Biochemist: The target is a DUF928 domain-containing protein from Nostocales: MKWMKPSLYFVPFSLPLYLLSALTAEVQAQLYHPNKTWQISQTFKPPQRGKPPASAGGSTRGSSCLTGKKLITPLIPPDKLGLTFAQHPTFFWYIPQSKLKTAKFLLLTEDQNVFYETSFILPNQPGIISFKLPDSAPALAVGKTYHWYLTIVCDTQDSSENPTVDGWVERTQPGATLSEALAKANLYKLPTIYAEAGIWHEALTSLVQLRRTEPNNFKARLDWRQFFKSVGLSAIASEPLIDCCTSTKEEHGALGTGHWTEGEFPTPNSSTDAINRVSTPNS

The starting minibinder is: MIAELRKRADRVYVETEDFYNDKTGKYDKITTYYFYFKDEDGNEYVVVVEYINGKESVLIIPE

Structural biologist: All structures and outcomes here are computed, not measured.

Biochemist: Is the Asp22Ala variant expected to keep, gain or lose binding?

Structural biologist: It is likely to lose a great deal. The binder's loop residue Asp22 forms a salt bridge with target Arg211 and hydrogen-bonds to the backbone of target Leu241. Alanine's side chain can do neither, and no reliable binding mode emerges.

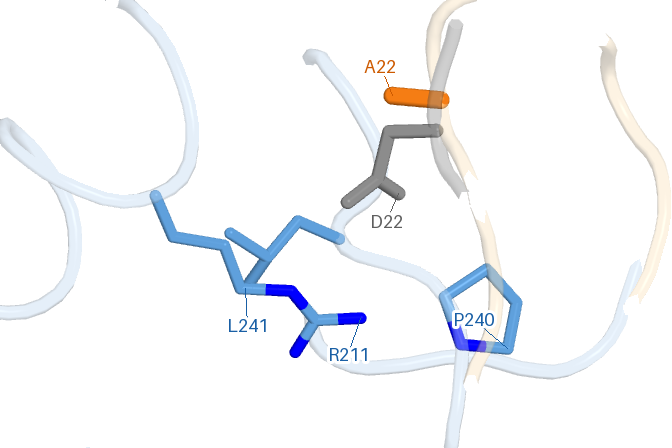
Asp22Ala, with the old side chain gray, the new one orange, and target Arg211, Pro240 and Leu241 blue. Dashes in these pictures mark polar contacts in a single prediction; a bond that most other predictions lack is treated as absent in the text.

Biochemist: What happens to binding with Phe19Asp?

Structural biologist: Predicted binding falls sharply. Phe19, on the binder's first strand, nestles among target Arg211, Arg221, Trp224, Arg225 and Ser238. With aspartate, the binder cannot be placed with confidence. Despite its arginines, this pocket apparently wants a ring more than a negative charge.

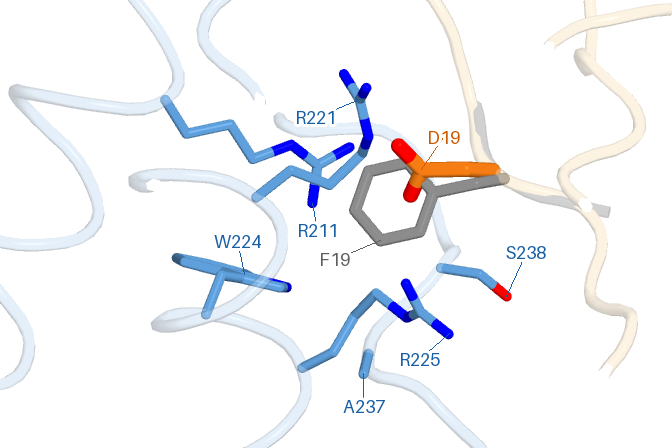
Phe19Asp, overlaid on the earlier pose, among target Arg211, Arg221, Trp224 and Arg225.

Biochemist: Is Val48Ala a gain-of-affinity mutation?

Structural biologist: No, computed affinity is about unchanged. The binder shifts, and alanine on its third strand still touches target Phe218 as valine does, which may explain the tolerance. The starting design remains the baseline.

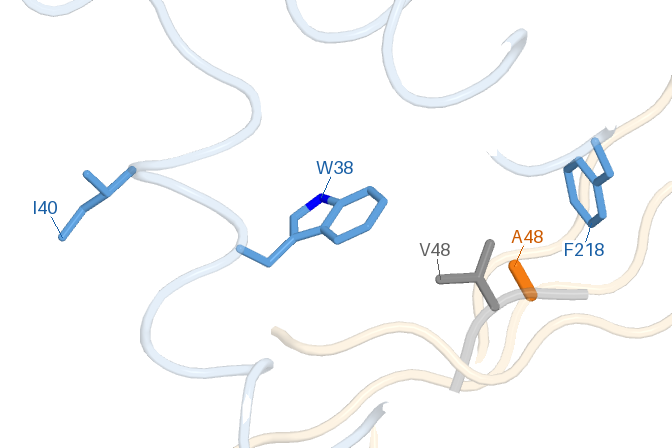
Val48Ala with target Trp38, Ile40 and Phe218.

Biochemist: Does Leu59Tyr bind more tightly than the baseline?

Structural biologist: No, modelled binding is essentially the same. Leu59, on the binder's fourth strand, has no consistent partner, while tyrosine reaches target Phe218. But the binder moves, parting its Thr32 from target Arg225 and its Val46 from target Ile40. Gain and losses may cancel, and leucine stays.

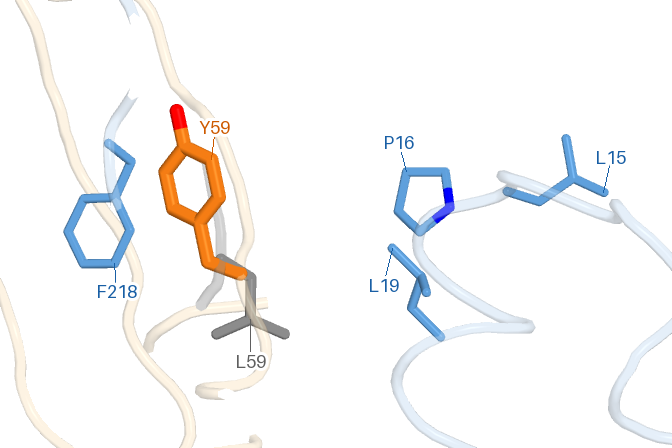
Leu59Tyr with target Leu15, Pro16, Leu19 and Phe218.

Biochemist: Would Tyr20Trp/Tyr34Phe lose grip on the target?

Structural biologist: No, its grip is predicted to tighten, making it the new baseline. On the binder's first strand, Trp20 keeps tyrosine's backbone hydrogen bond to target Ser238 and contact with Pro240, and its larger ring also reaches Glu239. On the second strand, Phe34 meets target Ile40 and Leu222 as before. The binder also resettles, bringing its Leu59 against target Lys219. The added packing may help, but neither mutation can be credited alone.

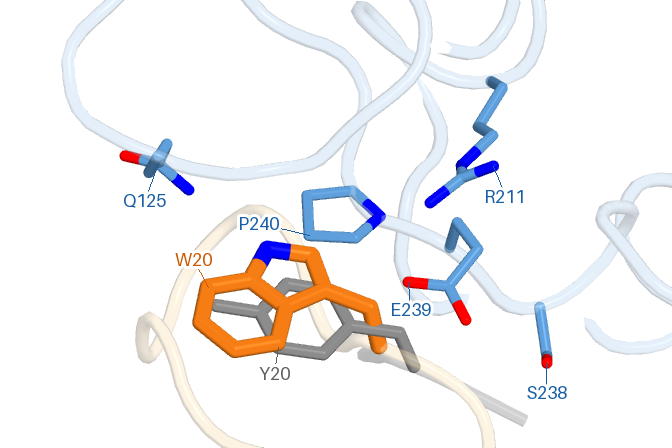
Tyr20Trp with target Ser238, Glu239 and Pro240.

Biochemist: Should I expect Tyr27Trp to keep, gain or lose binding?

Structural biologist: Expect it to lose binding. Tyr27, on the binder's second strand, hydrogen-bonds to target Glu239. Tryptophan trades that bond for packing along Ser238, Glu239 and Pro240. The binder shifts and gains contacts with target Phe218 and Leu23, but its Glu15 loses salt bridges to target Arg225 and Lys229, and its Phe34 leaves target Ile40. The new packing seems a poor exchange.

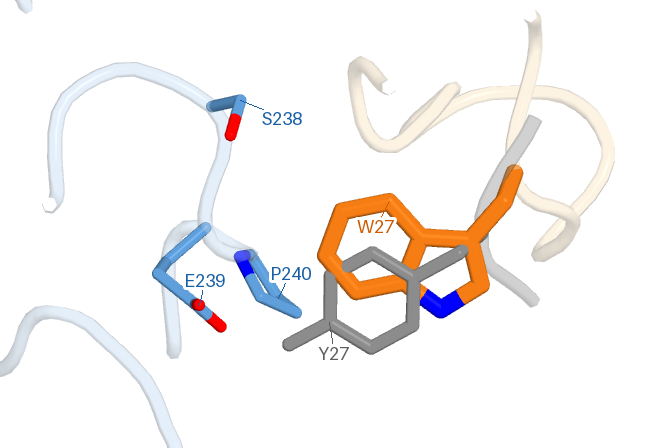
Tyr27Trp with target Ser238, Glu239 and Pro240.

Biochemist: Suppose I introduce Asp22Pro/Asn43Lys. What happens?

Structural biologist: Predicted binding drops steeply. Proline gives up the loop's bonds to target Arg211 and Leu241, and the binder's Leu59 slips off target Lys219. Position 43, on the third strand, has no lasting target contact with either residue. Given the alanine result, losing Asp22 is the likelier cause.

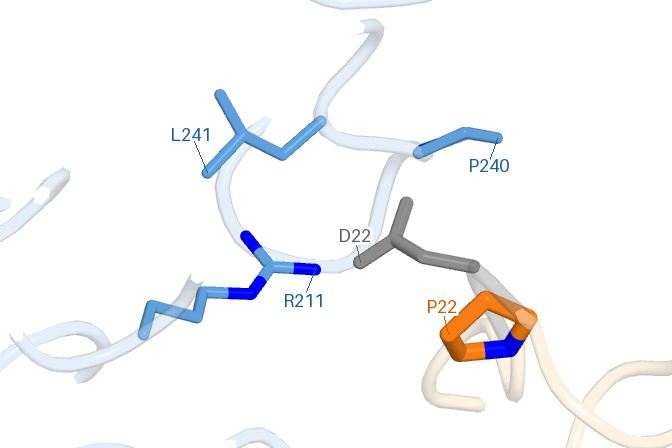
Asp22Pro with target Arg211, Pro240 and Leu241.

Biochemist: Does Trp20Val/Ser57Leu raise affinity?

Structural biologist: No, it reduces computed affinity. Valine keeps the backbone bond to target Ser238 and contact with Pro240, but misses Glu239. On the fourth strand, Ser57 rests against target Phe218, whereas leucine only grazes target Glu26. The repositioned binder gains contacts, including a salt bridge from its Glu50 to target Arg225, but its Asp22 loses the bond to target Leu241. Either mutation could be responsible.

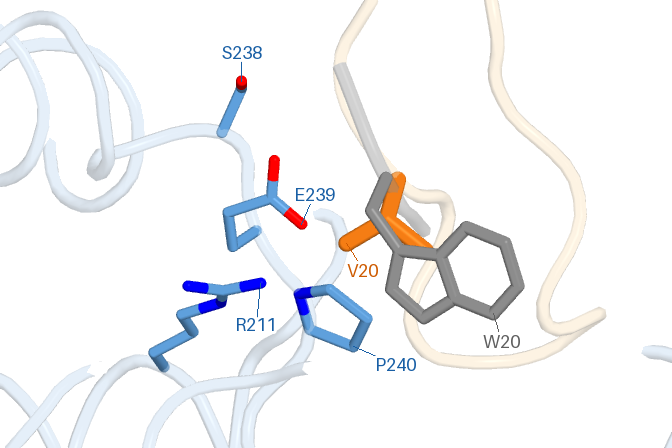
Trp20Val, with the old binder overlaid on the new pose, beside target Ser238, Glu239 and Pro240.

Biochemist: Is Asp18Thr/Lys23Tyr a tighter binder than the baseline?

Structural biologist: No, modelled binding is weaker. The backbone of the binder's Asp18, on the first strand, hydrogen-bonds to target Ser238, which threonine merely brushes. In the loop, tyrosine lies against target Pro215 just as lysine does. The binder shifts, and its Glu15 loses the salt bridge to target Arg225. The lost polar contacts may matter, though this round cannot separate the mutations.

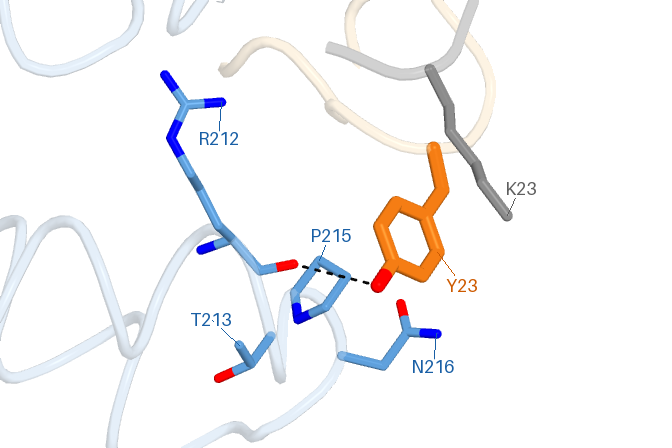
Lys23Tyr with target Arg212, Thr213, Pro215 and Asn216.

Biochemist: Would Glu63Gln loosen the binder's grip?

Structural biologist: No, its predicted grip tightens greatly, so it joins Tyr20Trp/Tyr34Phe in the baseline. The contacts don't explain this: at the binder's C-terminus, glutamate skims target Trp38 and glutamine skims target Ile40. Removing a negative charge beside these hydrophobic residues might help, but that is conjecture.

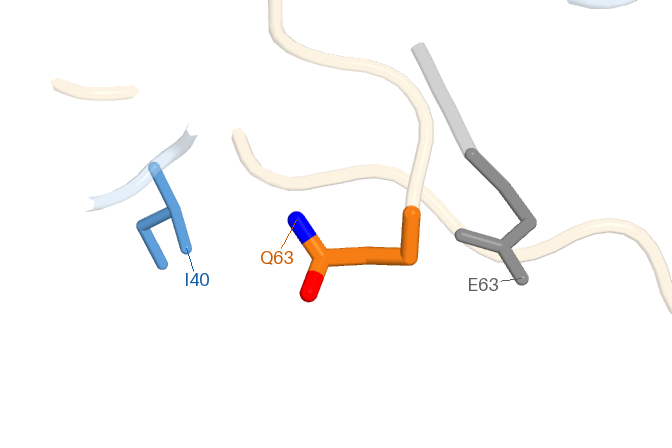
Glu63Gln, with the old binder overlaid on the new pose, near target Ile40.

Biochemist: Is Phe19Trp likely to keep, gain or lose binding?

Structural biologist: It is likely to lose binding. Tryptophan occupies the same pocket but no longer touches target Ala237, as phenylalanine now does, and the binder's Asp22 loses its salt bridge to target Arg211. The bulkier ring may fit less well.

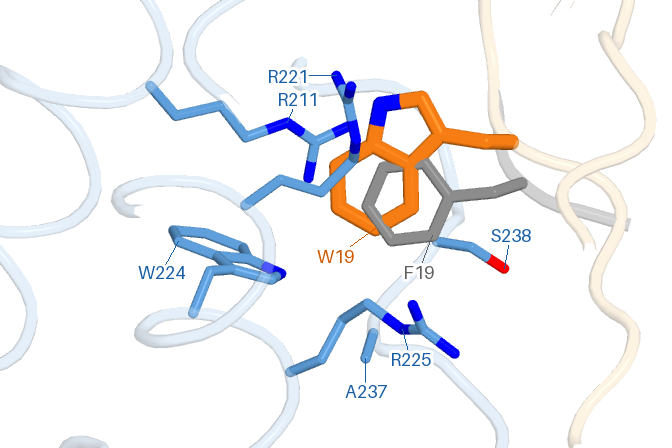
Phe19Trp among target Arg211, Arg221, Trp224, Arg225 and Ala237.

Biochemist: What does Phe19Trp/Tyr27Trp do to binding?

Structural biologist: Predicted binding decreases. Here Trp19 keeps target Ala237 but loses Arg211, while Trp27 swaps the hydrogen bond to target Glu239 for contact with Glu239 and Pro240. The binder's Glu15 also loses its bridge to target Lys229, and its Glu17 stops packing against target Arg225. Each mutation is unfavorable alone, and pairing them brings no rescue.

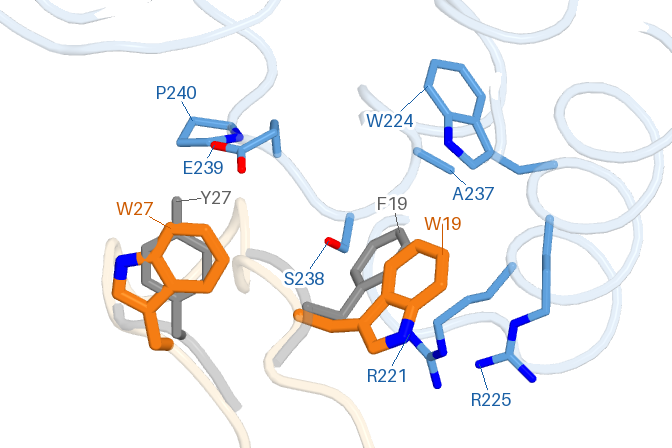
Phe19Trp/Tyr27Trp with target Arg221, Trp224, Arg225, Glu239 and Pro240.

Biochemist: Does Thr32Asp improve affinity?

Structural biologist: No, expected affinity falls. On the binder's second strand, threonine's hydrogen bond to target Arg225 becomes a salt bridge, but the binder's Glu15 loses its bridge to target Lys229. With binder Glu15 and Glu17 already engaging that arginine, another carboxylate may crowd like charges together.

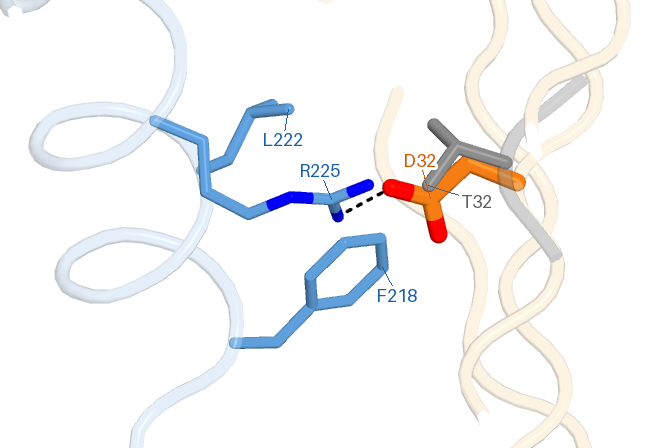
Thr32Asp with target Phe218, Leu222 and Arg225.

Biochemist: On the current baseline, does Val48Ala bind more tightly?

Structural biologist: No, modelled binding is far weaker. The binder's Val48 now touches both Phe218 and Leu222 on the target, and alanine reaches only Phe218. As the binder shifts, its Glu17 moves its packing from target Arg225 to Ser238, its Glu15 loses target Lys229, and its Thr32 meets target Phe218 while its Ser57 lets go. Valine's broader role may explain why a once tolerated mutation is now costly.

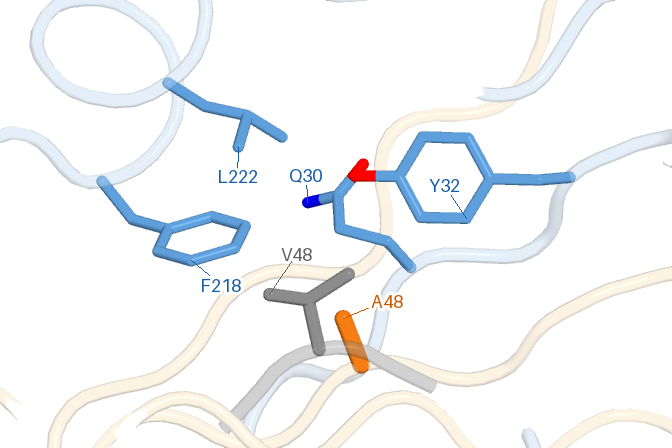
Val48Ala with target Gln30, Tyr32, Phe218 and Leu222.

Biochemist: If Phe19Trp/Ser57Asn were made, would it lose grip?

Structural biologist: Yes, its grip is predicted to loosen. Asparagine keeps serine's contact with target Phe218, while tryptophan loses target Ala237. In the shifted pose, the binder's Tyr27 gains packing against target Glu239, but its Asp22 loses the bridge to target Arg211. The losses echo Phe19Trp alone, which points toward the tryptophan.

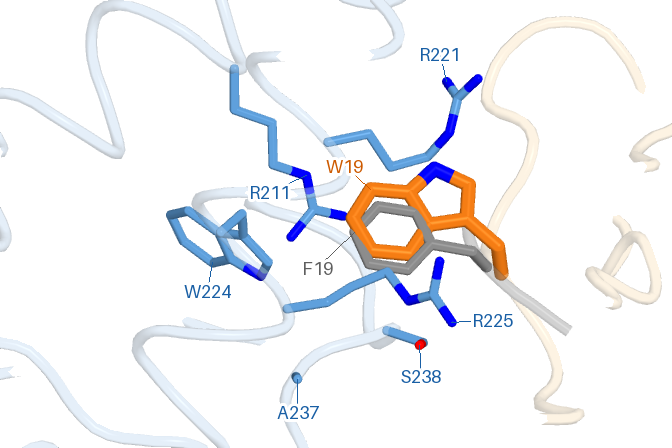
Phe19Trp with target Arg211, Trp224, Ala237 and Ser238.

Biochemist: Which design comes out best?

Structural biologist: Tyr20Trp/Tyr34Phe/Glu63Gln, which has a confidently modelled interface and is predicted to bind far better than the start: MIAELRKRADRVYVETEDFWNDKTGKYDKITTYFFYFKDEDGNEYVVVVEYINGKESVLIIPQ

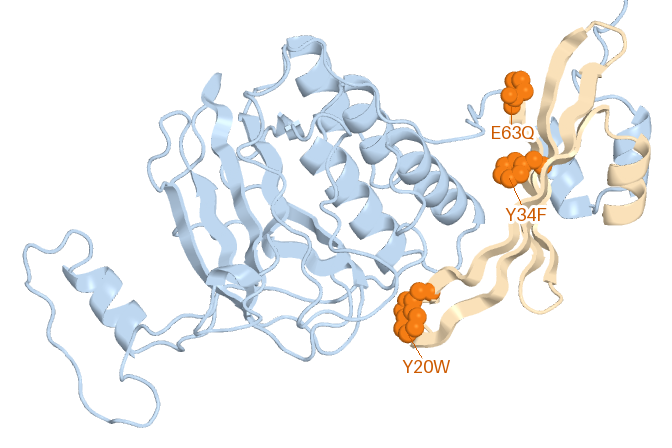
The final complex, with the target pale blue, the binder pale orange, and the side chains changed by Tyr20Trp/Tyr34Phe/Glu63Gln as orange spheres.

Biochemist: So what does this target want from a binder?

Structural biologist: The predictions favor phenylalanine at binder position 19, in the arginine-lined pocket by target Trp224, and aspartate at 22, facing target Arg211 and Leu241. They favor binder Tyr27 for its hydrogen bond to target Glu239, neutral Thr32 beside target Arg225, and hydrophobic Val48 against target Phe218 and Leu222. The binder's Trp20 and Phe34 are favored as a pair, and uncharged Gln63 strongly so, for unclear reasons.

They argue against replacing binder Asp22, putting an acid at 19 or 32, enlarging 19 or 27 to tryptophan, or shrinking 48 once it reaches target Leu222. The salt bridges from binder Glu15 to target Arg225 and Lys229 also look worth preserving, since several weaker-predicted variants lose one or both.